# A minibinder for RbcX, mutation by mutation

The surface this binder covers is a mostly helical stretch of RbcX, a RuBisCO assembly chaperone from Thermosynechococcus vestitus. It mixes aliphatic side chains and tyrosines with polar and charged groups.

The target sequence: MDVKHIAKQTTKTLISYLTYQAVRTVIGQLAETDPPRSLWLHQFTSQESIQDGERYLEALFREQPDLGFRILTVREHLAEMVADYLPEMLRAGIQQANLQQRCQQLERMTQVSEANVENSNLETPE

The starting design, an 89-residue minibinder: SLPEELVEAVANGEIPTKQGIALVLKAYVYGPPENYEELSEEELEEADKANFERFVEGLKAMKEALKNGKSPADALIAFLRAMGLLKSN

A model of the two together, with the target as the first chain:
């Protein structure tokens, strides 16, 4: 049994759980302020596998970037609520996953902006 | 059962303490309910809230046990009992 593999899988499972909780929070908020978007997000979540939180967020960022950032912000908040109770390895893994999602989305937005200027090249993501 | 086997492995030193905790969390931290589409919105909200509360309480029980000088195996037992994954008493 590979201990590093087990810790990595535990971090992935915990991240996916926090993602689910964050998605449910945002759906509830939108039900009061923007019901059509709440319904859309509910249906999107039913169609995408939220059991893999990172893949779910990648798919959501492609469709609705503002909801992707909103869910990530809530997930970061939920992670802070439990951070003091987690083993250090899991706490660090969750923080790294949150940062990675923000960095990946900012890189995608930068690549799209460079493509729109023409002669921008996806081979040099910044 | 699998929870009891994990507790024994940590207690016997077969799995290092830190990795034992990570293994338990991997085995018993879960995503959305498998019957997600069968539940009403009210049932989902109740289940989500209850699951998160048990998870938070389990983490608190585990930290308190470690703070009080309990072994990692005892801390794991406290977590699993709070989650309802071990037979209590």
């Amino acid at each position: 049994m590979d201990v590093k593999h087990i810790a990595k899988q535990t971090t992935k499972t915990l991240i996916s759980y926090l993602t689910y909780q964050a998605v449910r929070t945002v759906i509830g908020q939108l039900a009061e302020t923007d019901p059509p978007r709440s319904l859309w997000l509910h249906q999107f979540t039913s169609q995408e596998s939220i059991q893999d939180g990172e893949r779910y967020l990648e798919a959501l960022f492609r469709e609705q970037p503002d909801l992707g950032f909103r869910i990530l912000t809530v997930r970061e908040h939920l992670a802070e609520m439990v951070a003091d109770y987690l083993p250090e390895m899991l706490r660090a893994g969750i923080q790294q996953a949150n940062l990675q999602q923000r960095c990946q989305q900012l890189e995608r937005m930068t690549q799209v902006s460079e493509a729109n200027v023409e002669n921008s090249n996806l081979e040099t993501p910044e | 059962s699998l929870p009891e086997e994990l507790v024994e492995a940590v207690a016997n030193g077969e799995i290092p303490t830190k990795q034992g905790i990570a293994l338990v969390l991997k085995a018993y931290v879960y995503g959305p309910p498998e019957n997600y589409e069968e539940l009403s919105e009210e049932e989902l909200e109740e289940a989500d809230k209850a699951n998160f509360e048990r998870f938070v309480e389990g983490l608190k029980a585990m930290k308190e046990a470690l703070k009080n000088g309990k072994s990692p195996a005892d801390a794991l037992i406290a977590f699993l009992r709070a989650m309802g994954l071990l037979k209590s008493n």

All structures and binding effects here are computed, not measured. Each variant is ranked against the parent sequence, meaning the best design so far.

## 1. A22Y

How does the A22Y variant stack up against the parent sequence on predicted binding?

Roughly level. A bulky aromatic replaces alanine in the binder's second helix, but neither version is placed reliably on the target, so contacts offer no explanation. The mutation is not kept.

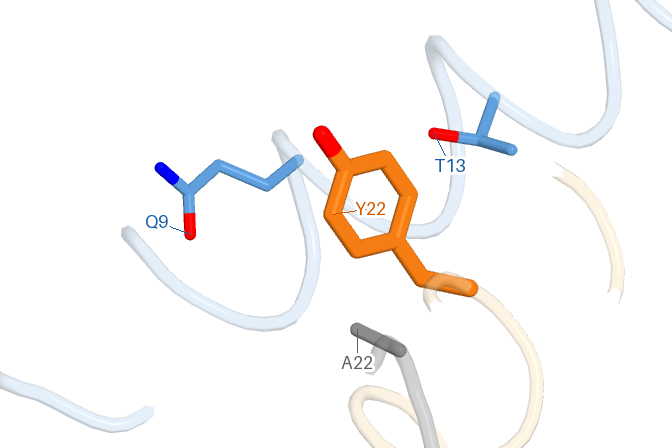
A22Y near target Gln9 and Thr13, with the old binder overlaid on the new pose, the old side chain gray, the new one orange and target residues blue. These views use one predicted model apiece and draw its polar contacts as dashes; only those that persist from model to model count as bonds in the text.

## 2. V29P

Is the V29P variant predicted to be worse at binding than the parent sequence?

No, it is equivalent. Proline restricts the backbone of a binder loop and only grazes target Tyr17. The starting design remains the parent sequence.

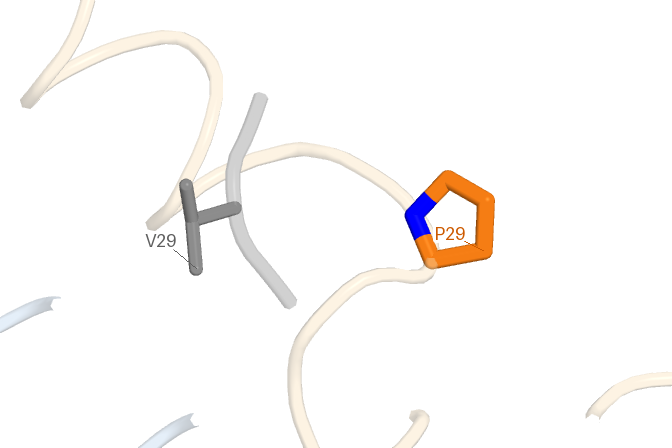
V29P, with the old binder overlaid on the new pose and no target residue close enough to draw.

## 3. P32Y and L44K

Do P32Y and L44K make this a weaker predicted binder?

Yes, weaker. Tyrosine enters a binder loop and lysine enters the third helix. With no trustworthy pose before or after, the decline cannot be traced to a contact or to either mutation. Both are dropped.

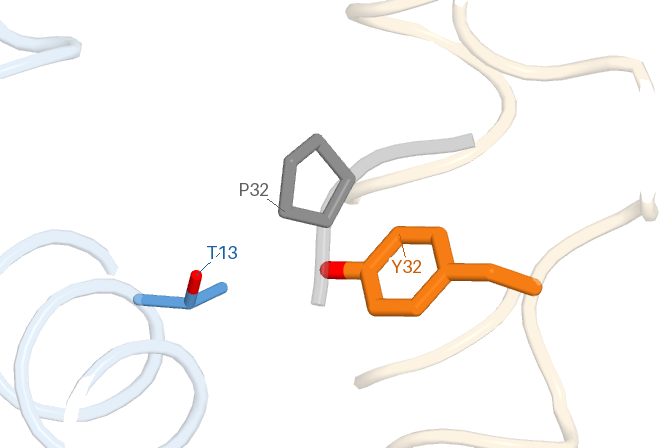
P32Y near target Thr13, with the old binder overlaid on the new pose.

## 4. K18L and V29P

How does the variant with K18L and V29P compare with the parent sequence on predicted binding?

Far ahead of it. Where the starting design has no reliable placement, Leu18 in the binder's second helix now rests against target Pro87 and Leu90. Binder Pro29 makes no consistent contact.

Since V29P alone is level, K18L appears decisive, although it may need the proline alongside it. Plausibly, lysine's charge is costly beside this nonpolar patch, and removing it lets the helix settle. Both mutations carry forward.

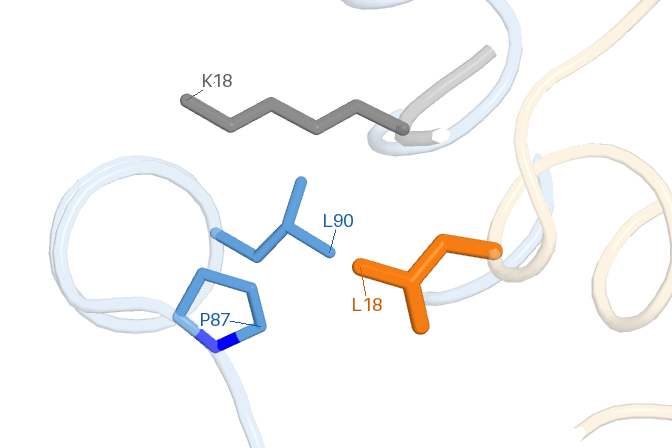
K18L near target Pro87 and Leu90, with the old binder overlaid on the new pose.

## 5. P32D

Is the P32D variant expected to bind worse than the parent sequence?

Yes, slightly worse. In the binder's loop, Pro32 lies against target Tyr20, Ile50 and Gln51, and its backbone hydrogen-bonds to Gln51. Aspartate keeps none of this, and neighbouring binder Pro33 also lets go. A carboxylate probably suits this partly nonpolar spot poorly, though new contacts elsewhere may soften the loss. The parent sequence stands.

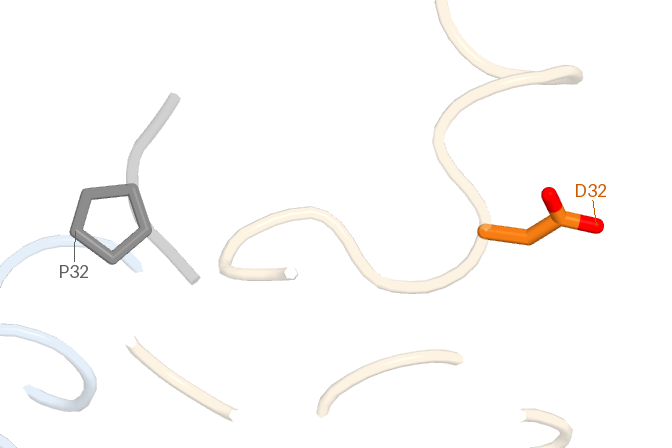
P32D, with the old binder overlaid on the new pose and no target residue near enough to show.

## 6. Q19L

Does Q19L weaken predicted binding?

Yes, it does. Gln19, in the binder's second helix, touches target Ile6, while leucine also reaches Gln9 and Thr10. Elsewhere, binder Lys26 loses target Thr13, and binder Pro32 loses Tyr20 and Ile50. The wider local contact may come at the expense of the overall fit. Gln19 stays.

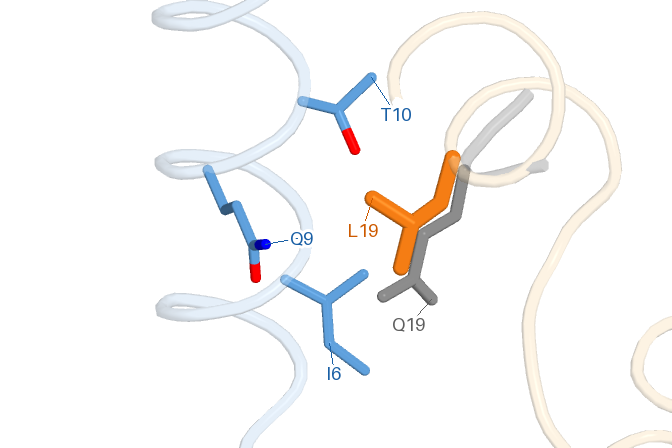
Q19L with target Ile6, Gln9 and Thr10.

## 7. N51L and V56F

Where does the variant with N51L and V56F stand against the parent sequence on modelled binding?

Behind it. In the binder's third helix, Asn51 only brushes target Tyr17 and Gln21, and Val56 skims target Val82 and Tyr85. Leucine sits more firmly against Tyr17, and phenylalanine against Val82 and Tyr85, but binder Lys26 and Pro32 again lose contacts. Added bulk or the loss of a polar amide could be responsible. Neither mutation is isolated, and neither is kept.

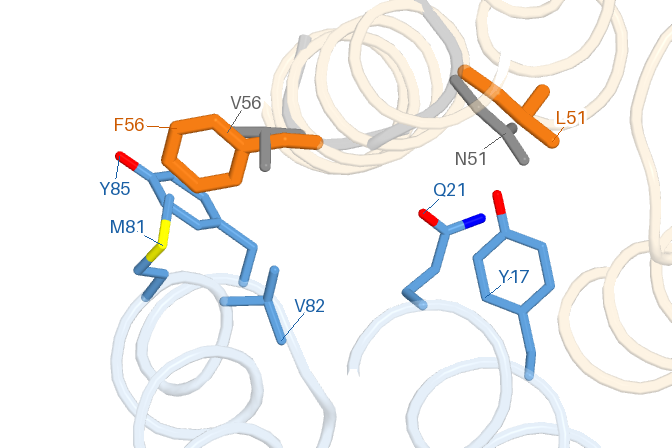
V56F and N51L with target Tyr17, Gln21, Met81, Val82 and Tyr85.

## 8. P32L

Is the P32L variant a worse predicted binder than the parent sequence?

No, it is slightly better. Leucine keeps this loop position against target Tyr20 but gives up Ile50 and Gln51. Binder Pro33 and Tyr36 leave Tyr20, while binder Tyr30 and Asp48 engage it, the latter with a hydrogen bond. Similar gains accompany P32D, so leucine's advantage may lie in retaining nonpolar contact with the ring. P32L carries forward.

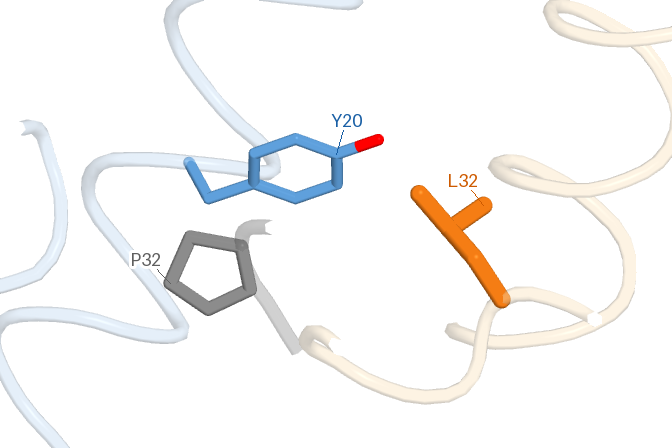
P32L near target Tyr20, with the old binder overlaid on the new pose.

## 9. L59V

Does L59V make this a weaker binder in the predictions?

No, predicted binding is essentially unchanged. From the binder's third helix, valine reaches the same target residues as leucine: Val82, Tyr85 and Leu86. This hydrophobic patch seems to accept the smaller side chain. Leu59 stays.

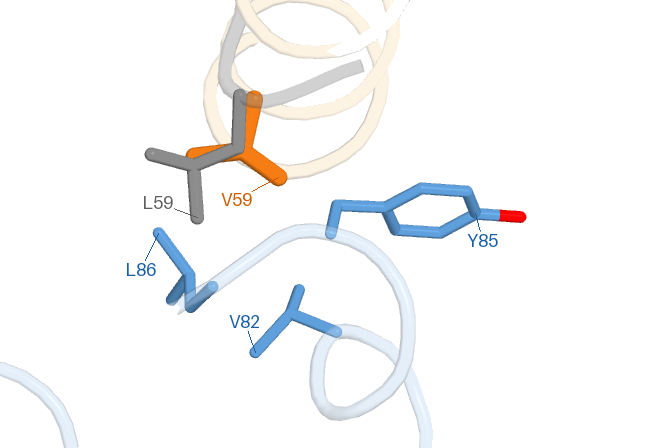
L59V with target Val82, Tyr85 and Leu86.

## 10. D48E and M62S

How does the variant with D48E and M62S stack up against the parent sequence on computed binding?

Behind it. Both positions lie in the binder's third helix. Asp48 hydrogen-bonds to target Tyr20 and forms a salt bridge with Arg24. The longer glutamate bonds to Tyr20 and Gln21 but lacks the bridge here. Serine, meanwhile, loses binder Met62's faint contact with target Tyr85 and generally favors helices less. Either mutation could contribute, and both are dropped.

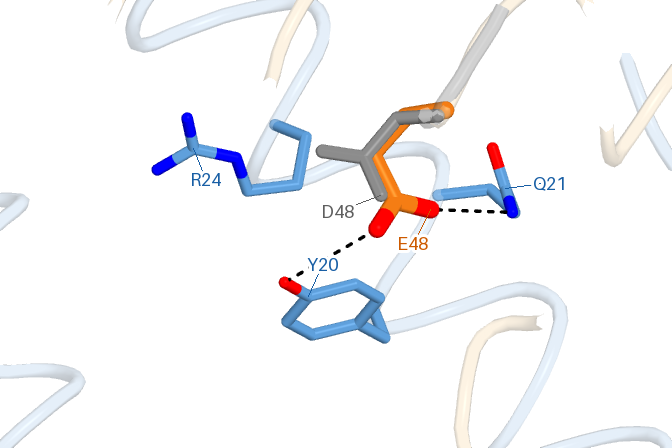
D48E with target Tyr20, Gln21 and Arg24.

## 11. L18S and K63R

Is the variant with L18S and K63R predicted to bind worse than the parent sequence?

No, it is equivalent. Serine trades leucine's fit against target Pro87 and Leu90 for glancing contact with Thr10 and Leu90. In the binder's third helix, arginine preserves Lys63's hydrogen bond to the target Asp84 backbone and its contact with Tyr85. Unless arginine masks a loss, this suggests that removing lysine from position 18 matters more than having leucine there. Neither mutation is kept.

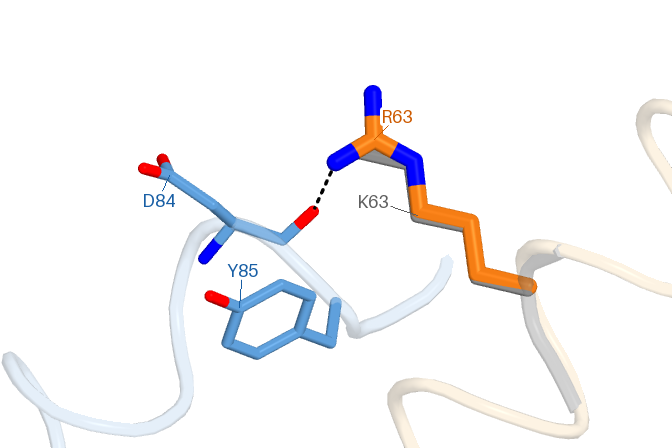
K63R with target Asp84 and Tyr85.

## 12. L25V

Does L25V make this a weaker predicted binder?

Probably, though the result is uncertain. Both side chains meet target Tyr17 from the binder's second helix. With valine, binder Asn51 loses a hydrogen bond to target Gln21, and binder Asp48 no longer nestles against Tyr20, although other contacts form. The shorter, beta-branched residue may shift how the helix sits. Leu25 stays.

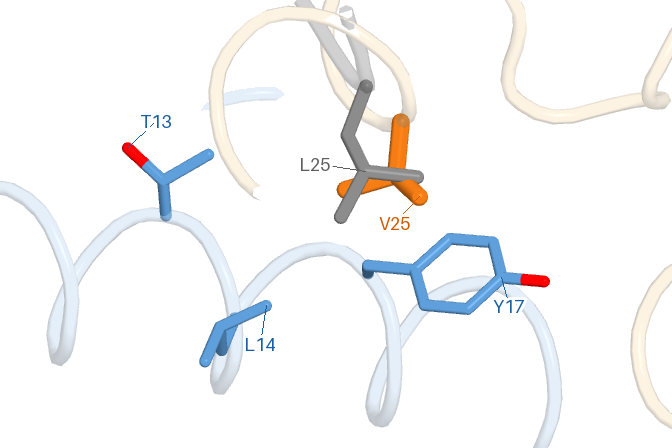
L25V with target Thr13, Leu14 and Tyr17.

## 13. L18A and K63E

How does the variant with L18A and K63E fare against the parent sequence on predicted binding?

It falls behind. Alanine, like serine, only grazes target Thr10 and Leu90. Glutamate still touches target Tyr85 but cannot donate lysine's hydrogen bond to the Asp84 backbone, and it brings negative charge near that acidic residue. Comparison with trial 11 casts suspicion on K63E without isolating it. Both mutations are dropped.

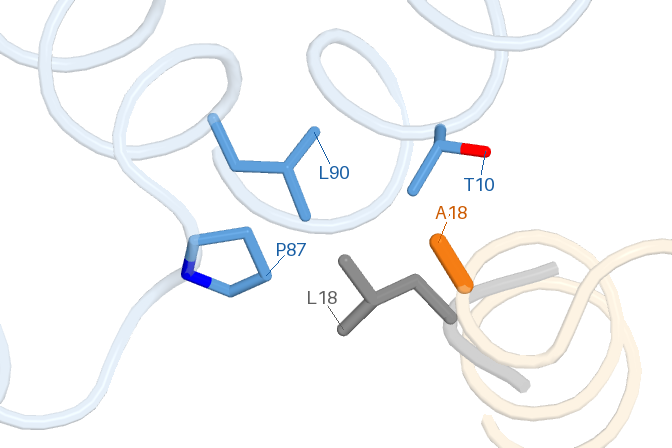
L18A with target Thr10, Pro87 and Leu90.

## 14. D48E

Is the D48E variant expected to be worse at binding than the parent sequence?

No, it is about the same. Introduced alone, glutamate keeps both the hydrogen bond to target Tyr20 and the salt bridge with Arg24. Either acid seems to serve, so the decline in trial 10 likely reflects M62S or the combination. Asp48 stays.

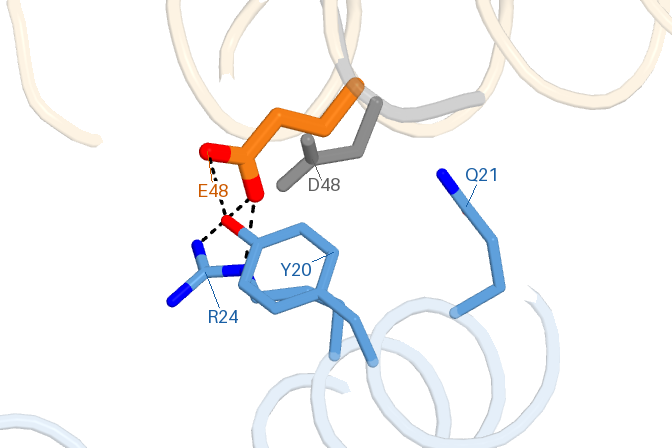
D48E beside target Tyr20, Gln21 and Arg24.

## 15. L44K

Does L44K make this a weaker predicted binder?

No, a stronger one. Leu44, in the binder's third helix, leans on target Arg24, whereas lysine hardly touches it. New hydrogen bonds join binder Tyr36 to target Tyr20 and binder Glu41 to target His42. Lysine has no obvious attraction to arginine, so the benefit is probably indirect, through these neighbours. The decline in trial 3 involves the same mutation, but paired with P32Y in a design lacking a reliable pose. L44K carries forward.

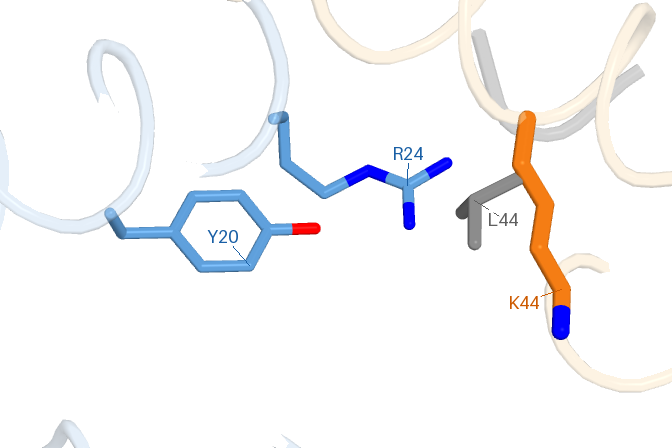
L44K with target Tyr20 and Arg24.

## 16. L18D and F55L

How does the variant with L18D and F55L compare with the parent sequence on modelled binding?

It ranks behind. Aspartate retains target Leu90 but loses Pro87, placing a charge beside the nonpolar patch. In the binder's third helix, Phe55 spans target Leu14, Tyr17 and Val82, while leucine reaches only Tyr17. Binder Asp48 also loses contacts with target Tyr20 and Arg24. Either mutation could be costly, and neither is kept.

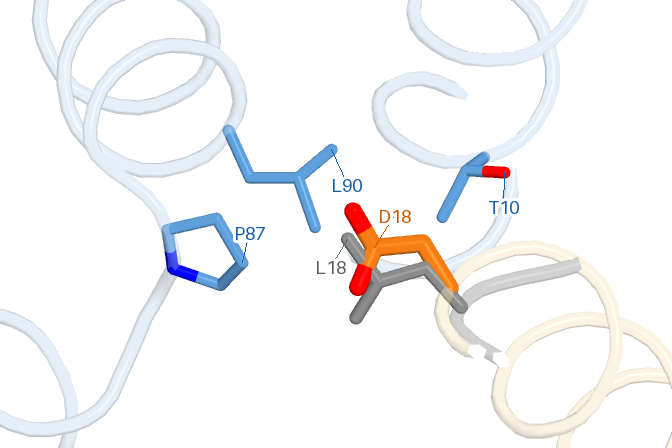
L18D with target Thr10, Pro87 and Leu90.

## What does RbcX want from a binder?

The best design comes from trial 15, carries K18L, V29P, P32L and L44K, and ranks far above the start on predicted binding, with a confidently modelled interface.

Its sequence: SLPEELVEAVANGEIPTLQGIALVLKAYPYGLPENYEELSEEEKEEADKANFERFVEGLKAMKEALKNGKSPADALIAFLRAMGLLKSN

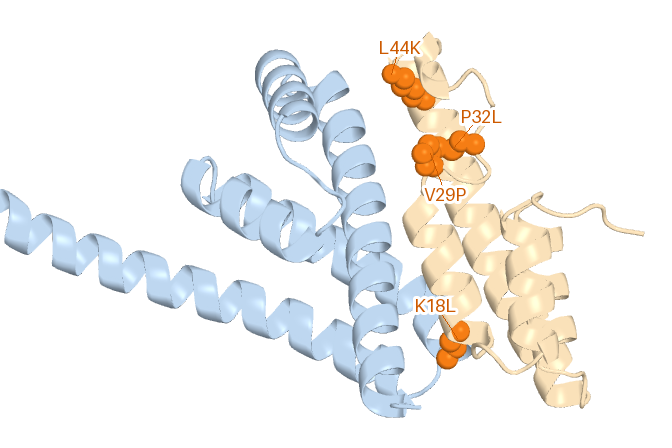
The whole final complex, with the target pale blue, the binder pale orange and side chains that differ from the start as orange spheres.

The predictions favor a hydrophobic centre. Binder Leu25, Phe52 and Phe55 gather around target Tyr17, with Phe52 also reaching Leu78 and Met81, while leucine or valine at binder position 59 covers target Val82, Tyr85 and Leu86. They also favor an uncharged residue at binder position 18, near target Pro87 and Leu90, and slightly prefer leucine at 32, against target Tyr20.

Around that centre, they favor polar partners: an acid at binder position 48 for target Tyr20 and Arg24, and lysine or arginine at 63 for the target Asp84 backbone. Binder Tyr36, Glu41 and Asn51 add hydrogen bonds, and lysine outranks leucine at 44 in this setting.

The predictions discourage leucine at binder position 19, aspartate at 32 (mildly) and probably valine at 25. Paired mutations also suggest caution with charge at 18, an acid at 63, smaller residues at 55 or 62, and added hydrophobic bulk at 51 and 56.